# Designing a nanobody against EcoKI subunit R

The target is type I restriction enzyme EcoKI subunit R from Clostridium, possibly a single domain of it.

Target sequence: MFSDIISVISERDKYLASLIESIDKMLLVDSFTVILKSRAIGERVVKNIILIEGITGTDEMNQKDKINLLERQDFFRDDVYRSFHTLRVFGNRAIHDELEGVFETSLMVCRVLYRVLSWYVIVYVCCDFVPSSYIEPDIIGRIAESEKRVSDAVNLVLGKAYV

Starting nanobody, numbered sequentially along the chain: EVQLLESGGGLVQPGGSLRLSCAASGRTSRLLFMGWFRQAPGKGREFVATIYIDVGETYYGDSVKGRFTISRDNSKNTAYLQMNSLRAEDTAVYYCAAQNDDDDDPEDPSSYPYWGQGTQVTVSS

Modelled complex:
């Protein structure tokens, strides 16, 4: 989902890259954690922008106030502004157990996260970055790969037992 | 500054349908939620429905769930409320509301700084 973004970010912010990488690993395992980590990624990106832009006096601000401050100073495209709030809002709802359709929500949150990260990379990390069209995760292929790994493990155990 | 203009209210028989429209103008690009509240005579404002603009997620009050559908035409900055299977208790002034700075609960009218003038819906035989 994010391999192009991870490769570019990892040279500048290994912690942020590790957060993004974990989203892909958790998608079929823990959709709730995907939503929470997506909020954490949004918080890290905003913190990085504030540092890069030399904005001071933000230590006591919550994420909502930081996003709105950056918007008032014209740092955001309209869809990016909305997207940072989407990551915050659905992360908050996940914390309070207020979500319906957690898996479907996690897929939507991943689309929003890719939009935010693509913008962040272009503006702050690598202006030559060309985002691909967002590629939805191949859920059917991942299920088939998981089933193959289990089958391969069973065959290995059975093979050892007959040798 | 955002201005909201409702239309489509009127008189309808029980079991009938109406479609309300809310056109937003002004600085609409920053709006996060756009929705509908209603106020019956002698009562407070009741949450009806709202839509989260970025992704189109919809929320409904319990009294209208399954009968009302909120939608949005992004190209026109217009929200629609399709009201089906109308009942006498749906009689109210319907207000469009919008917000650009989410304050936690999209079902709470105090979270909405922008309001339309209201349109009357009357369900009577």

All structures and binding effects described here are computed, not measured.

## Candidate 1: I53W+E57S

Binder residues I53 and E57 sit in CDR2. Their contacts are unknown because the starting design has no reliable pose. Is I53W+E57S favourable or unfavourable for predicted binding?

Result: Neither; it looks about neutral. The pose is still uncertain, and the starting design remains the running best.

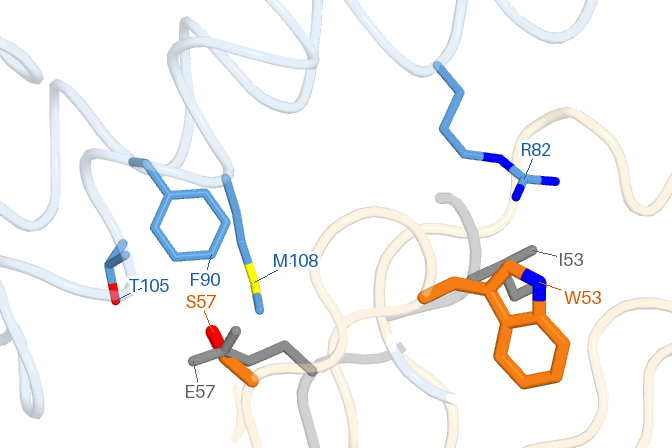
E57S and I53W with target residues R82, F90, T105 and M108, showing old side chains in gray, new ones in orange and the target's in blue. These views use one predicted model apiece and draw its polar contacts as dashes; only those that persist from model to model count as bonds in the text.

## Candidate 2: D54L+P106L

The binder's D54 (CDR2) and P106 (CDR3) also lack known partners. Should we expect D54L+P106L to leave binding intact, or change it?

Result: Change it, for the worse, by prediction. Without a dependable pose, contacts cannot say which substitution is responsible.

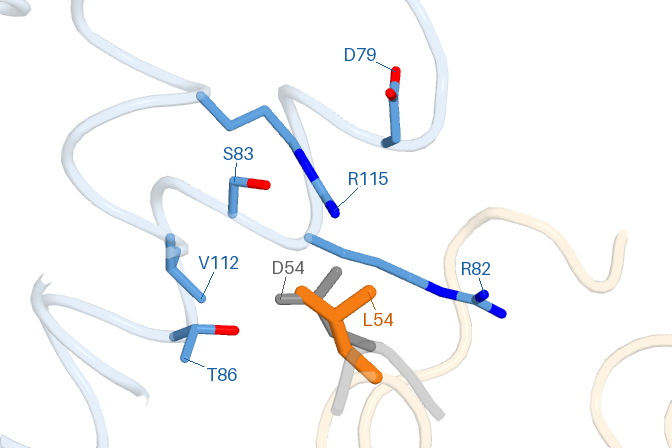
D54L with target residues D79, R82, S83, T86, V112 and R115.

## Candidate 3: L32S+I53W

The binder's L32 (CDR1), whose contacts are likewise unknown, becomes a small polar residue while I53 grows. Can L32S+I53W be regarded as beneficial for engaging the target?

Result: No, it is predicted to be detrimental. The pose stays unresolved and offers no explanation.

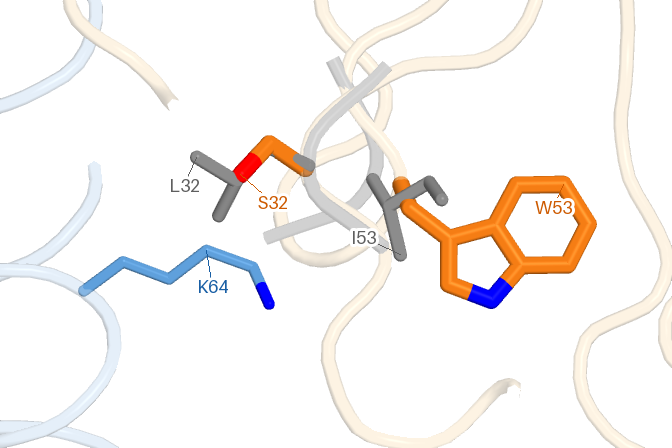
L32S and I53W with target residue K64, the old binder laid onto the new pose.

## Candidate 4: I53W+P106V

Neither I53 nor P106 of the binder has an established contact. Is predicted binding better after I53W+P106V, or not?

Result: Not better; it is worse, again with no trustworthy pose. None of the pairs containing I53W helps, though it is never tested alone.

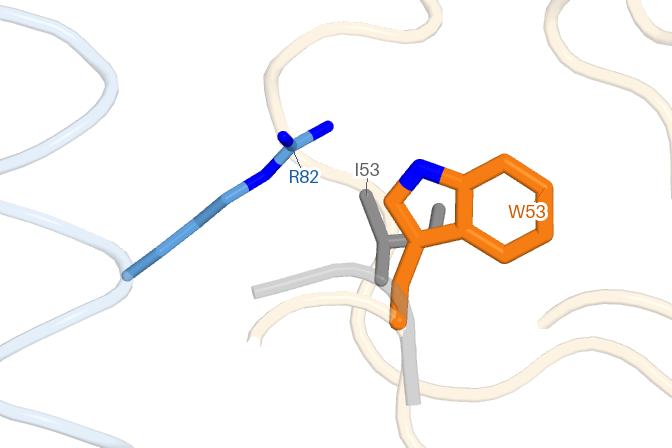
I53W with target residue R82.

## Candidate 5: E57M

The binder's acidic E57, with no known partner, becomes a flexible, nonpolar methionine. By your estimate, does E57M improve, impair or maintain binding?

Result: It likely improves predicted binding and becomes the running best. A pose emerges, with M57 against the target's F90. An uncharged side chain probably suits this aromatic surface better than a carboxylate, which is costly to pull out of water.

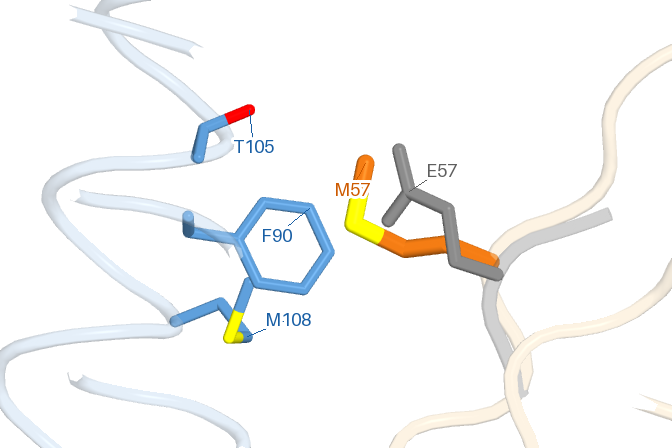
E57M with target residues F90, T105 and M108.

## Candidate 6: S29A+D101P

The binder's S29 (CDR1) touches target D78 and makes a backbone hydrogen bond to R82. Its D101 (CDR3) touches target K64 and hydrogen-bonds to N68. Is S29A+D101P favourable or unfavourable for predicted binding?

Result: Strongly favourable, and both substitutions enter the running best. The pose shifts. A29 keeps the backbone bond, and P101 rests on target Y81 and H85. Binder R27 and R30 reach target D78, R27 through a salt bridge, while hydrogen bonds from binder T28, L31 and Y52 disappear.

Proline may stiffen CDR3 while giving the target's rings a nonpolar partner, but the credit belongs to the pair.

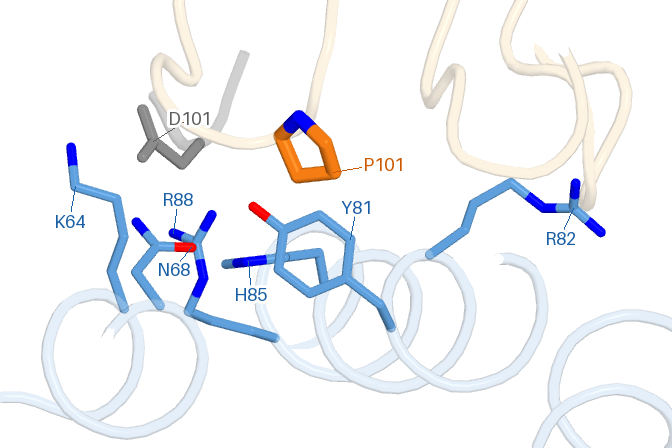
D101P with target residues K64, N68, Y81, R82, H85 and R88.

## Candidate 7: D54S

The binder's D54 now forms salt bridges with target R82 and R115, hydrogen-bonds to T86 and touches V112. Should we expect D54S to leave binding intact, or change it?

Result: Change it, much for the worse, in the model. S54 touches only R82. Binder R27 also loses target D78, and V55 loses T105. Serine probably fails because it offers neither charge pairing nor enough bulk to fill the site.

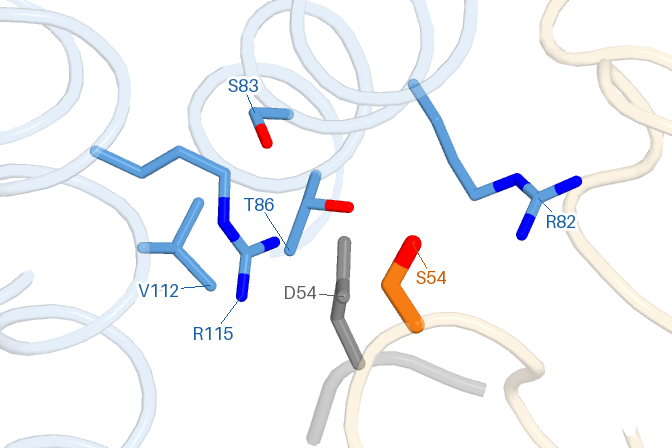
D54S with target residues R82, S83, T86, V112 and R115.

## Candidate 8: V55W+P101W

The binder's V55 (CDR2) nestles against target F90, T105 and M108, and its P101 against Y81 and H85. Can V55W+P101W be regarded as beneficial for engaging the target?

Result: No, it is predicted to be highly detrimental. W55 meets target M108, R111 and V112, while W101 only grazes K64, N68, Y81 and R88. The pose moves, and binder R27 and R30 leave target D78. One or both tryptophans may be too large for the original fit.

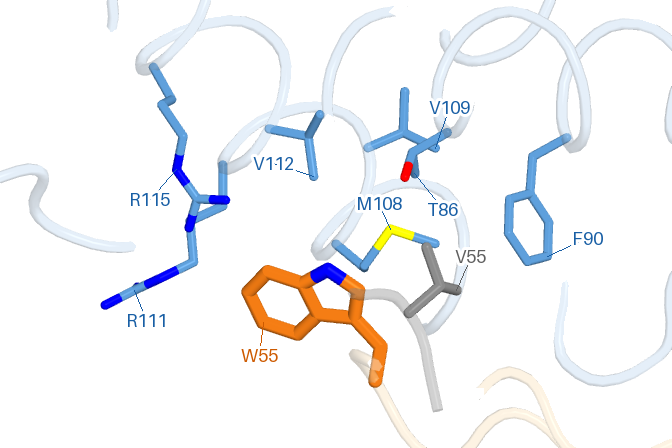
V55W with target residues T86, F90, M108, V109, R111, V112 and R115.

## Candidate 9: A29Y+V55L

The binder's A29 bonds to target R82 through its backbone, and V55 touches F90, T105 and M108. Is predicted binding better after A29Y+V55L, or not?

Result: No, it is worse. Y29 keeps the backbone bond, lies along target D78 and Y81, and hydrogen-bonds to E71. L55 trades target T105 for T86. Binder R27 and R30 again lose target D78, perhaps crowded out by the tyrosine, and the new contacts do not appear to compensate.

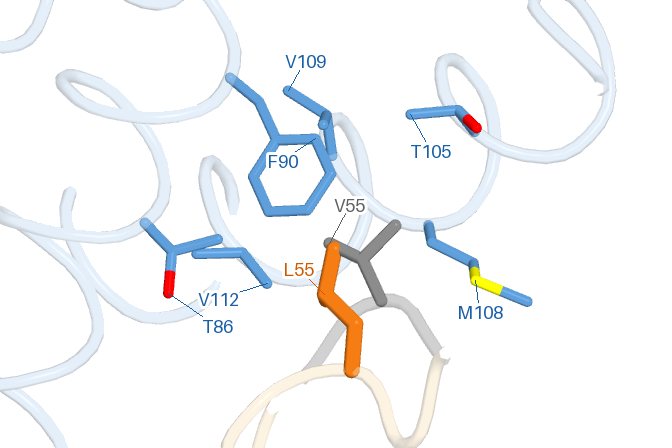
V55L with target residues T86, F90, T105, M108, V109 and V112.

## Candidate 10: A29P+P101D

The binder's A29 holds target R82 by its backbone, while P101 covers Y81 and H85. By your estimate, does A29P+P101D improve, impair or maintain binding?

Result: It likely impairs predicted binding severely. P29 keeps the R82 bond and touches target D78, but D101 reaches only K64. The pose shifts, parting binder R27 and R30 from target D78. Losing the contact with the target's rings may contribute, although P29 could share the blame.

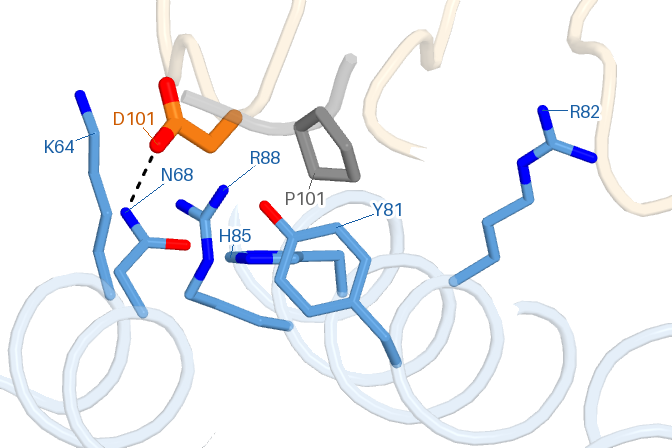
P101D with target residues K64, N68, Y81, R82, H85 and R88.

## Candidate 11: Y52R+D102M

The binder's Y52 (CDR2) lies on target V89 and F90 and hydrogen-bonds to R93. Its D102 (CDR3) hydrogen-bonds to target N68 and, through the backbone, K64. Is Y52R+D102M favourable or unfavourable for predicted binding?

Result: Strongly unfavourable, and the model no longer settles on a pose. Arginine would bring positive charge near target R93, and methionine cannot replace aspartate's side-chain hydrogen bonding. Either could matter.

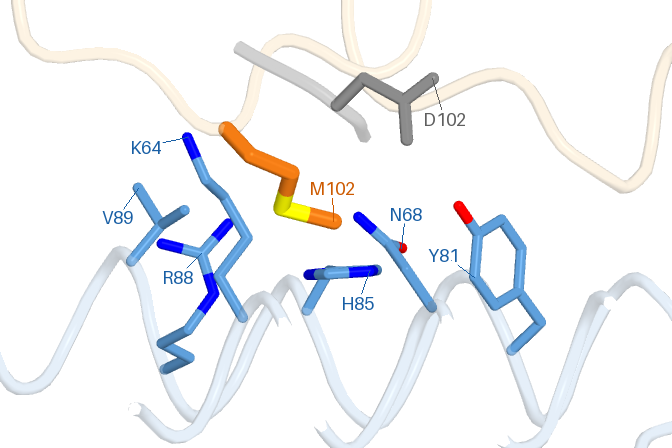
D102M laid onto the earlier design's pose, with target residues K64, N68, Y81, H85, R88 and V89.

## Candidate 12: V55N+P101Y

The binder's V55 meets target F90, T105 and M108, and P101 meets Y81 and H85. Should we expect V55N+P101Y to leave binding intact, or change it?

Result: Change it, with a large predicted loss and no reliable pose. Asparagine may be too polar for the patch around target F90 and M108, and tyrosine too bulky for proline's place.

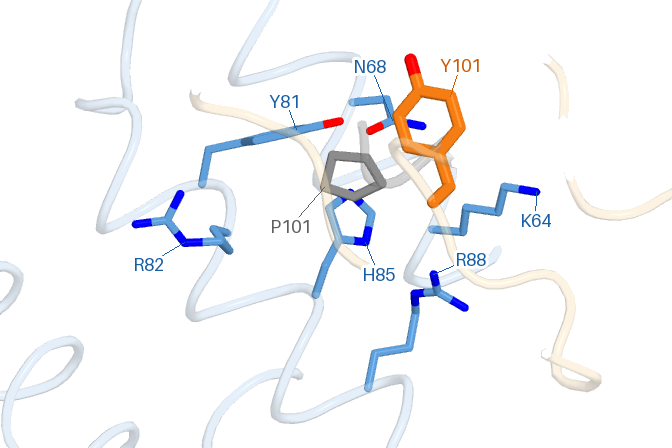
P101Y with target residues K64, N68, Y81, R82, H85 and R88.

## Candidate 13: A29S+R30G

Beside A29 and its backbone bond to target R82, the binder's R30 forms a salt bridge with target E71 and lies against D78 and Y81. Can A29S+R30G be regarded as beneficial for engaging the target?

Result: No, it is very detrimental in the prediction. S29 keeps the backbone bond and touches target D78, but G30 merely brushes Y81. Salt bridges from binder R27 to target D78 and binder D54 to target R82 also vanish. Removing an arginine from this acidic patch is a plausible cause, though it is not isolated.

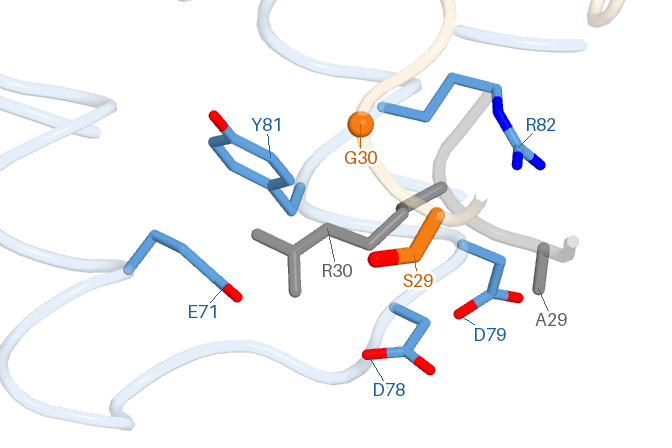
R30G and A29S with target residues E71, D78, D79, Y81 and R82.

## Candidate 14: M57S+Q99S

The binder's M57 touches target F90 and the loop residue L99. The binder's Q99 (CDR3) has no persistent target contact. Is predicted binding better after M57S+Q99S, or not?

Result: Better, yes, and this becomes the running best. S57 keeps only target F90, and S99 still has no steady partner, so contacts do not explain the gain. Position 57 seems not to need methionine's bulk. Serine there gave no gain in candidate 1, but it came with I53W and a different background.

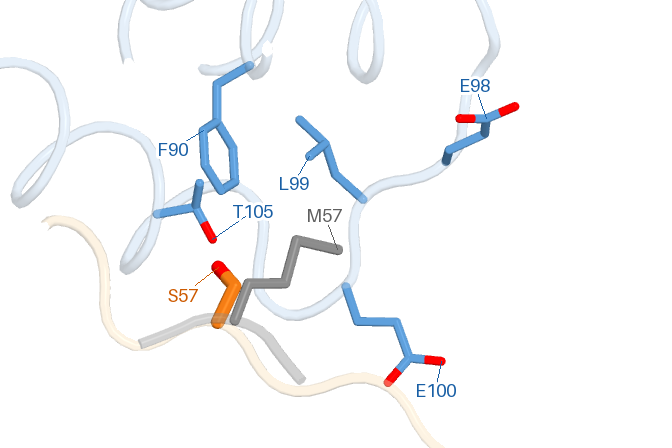
M57S with target residues F90, E98, L99, E100 and T105.

## Candidate 15: A29S+P101D

The binder's A29 still bonds to target R82, and P101 touches Y81 and H85. This pair restores both starting residues. By your estimate, does A29S+P101D improve, impair or maintain binding?

Result: It likely impairs predicted binding. S29 keeps the backbone bond and adds target D78. D101 touches target K64 and H85 and hydrogen-bonds to N68, while binder D102 loses its bonds to K64 and N68. The neighbouring aspartates may compete for the same partners.

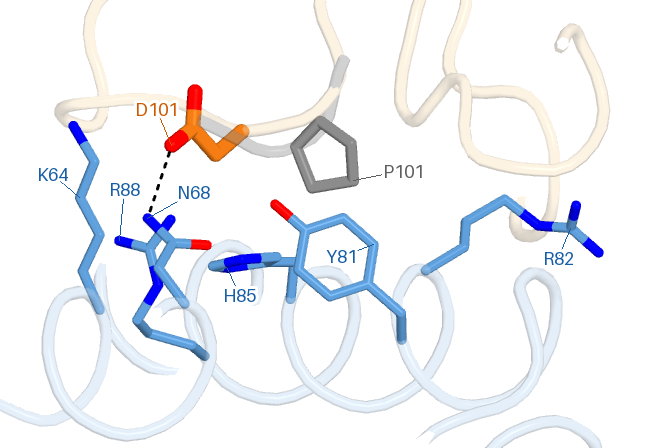
P101D with target residues K64, N68, Y81, R82, H85 and R88.

## Candidate 16: L31I+D54L

The binder's L31 (CDR1) only skims target R82. Its D54 has salt bridges to target R82 and R115 and contacts with T86 and V112. Is L31I+D54L favourable or unfavourable for predicted binding?

Result: Favourable, and both substitutions are kept. L54 gives up the salt bridges but fits against target R82, S83, T86 and V112. Binder I31 and T28 gain backbone hydrogen bonds to target R82, and A29 touches D78 and D79.

Leucine may replace charge pairing with nonpolar contact, which serine could not, although L31I may also contribute. D54L fared worse in candidate 2, alongside P106L and before any pose was established.

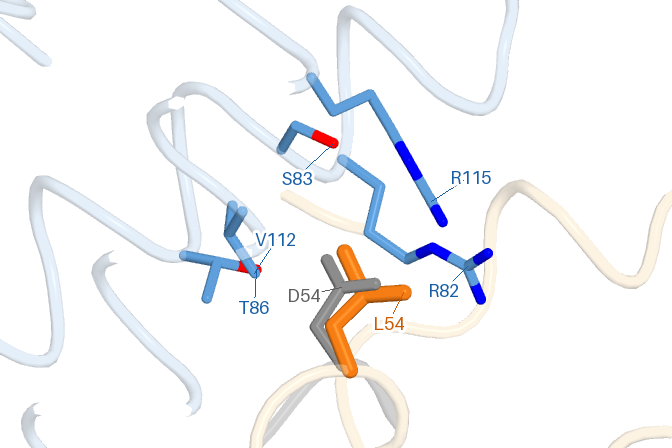
D54L with target residues R82, S83, T86, V112 and R115.

## The final design

Candidate 16 is the overall best, carrying S29A+L31I+D54L+E57S+Q99S+D101P. It has a confidently modelled interface and far better predicted binding than the start.

Final sequence: EVQLLESGGGLVQPGGSLRLSCAASGRTARILFMGWFRQAPGKGREFVATIYILVGSTYYGDSVKGRFTISRDNSKNTAYLQMNSLRAEDTAVYYCAASNPDDDDPEDPSSYPYWGQGTQVTVSS

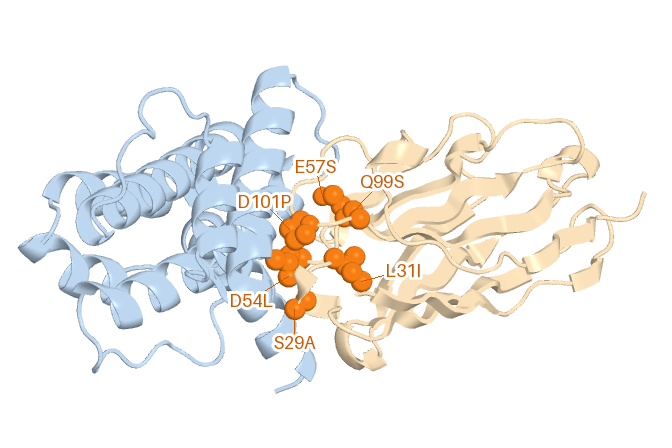
The whole final complex, with the target pale blue, the binder pale orange and side chains that differ from the start as orange spheres.

## What this target wants from a binder

The predictions favour a binder that covers a mostly helical surface with all three CDRs. In CDR1, they favour arginines at 27 and 30, facing the target's acidic D78 and E71. A small alanine at 29 fits between them, and the backbones of binder residues 28, 29 and 31 hydrogen-bond to target R82.

In CDR2, they favour Y52 against target V89, F90 and R93, and a compact, nonpolar V55 against F90, T105 and M108. Position 54 appears to need either leucine's bulk or aspartate's charge near target R82. Position 57 does best uncharged; in the final model, its serine touches target F90 and hydrogen-bonds to T105.

In CDR3, they favour proline at 101 against target Y81. Binder D102 hydrogen-bonds to target K64 and N68, and D104, never varied, forms salt bridges with K64 and R88.

The predictions argue against serine at binder position 54, larger or polar residues at 55, and aromatics or aspartate at 101. They also disfavour tyrosine or proline at 29 and the removal of R30, Y52 or D102. Of these warnings, only D54S rests on a single substitution; the rest come from pairs and are less certain.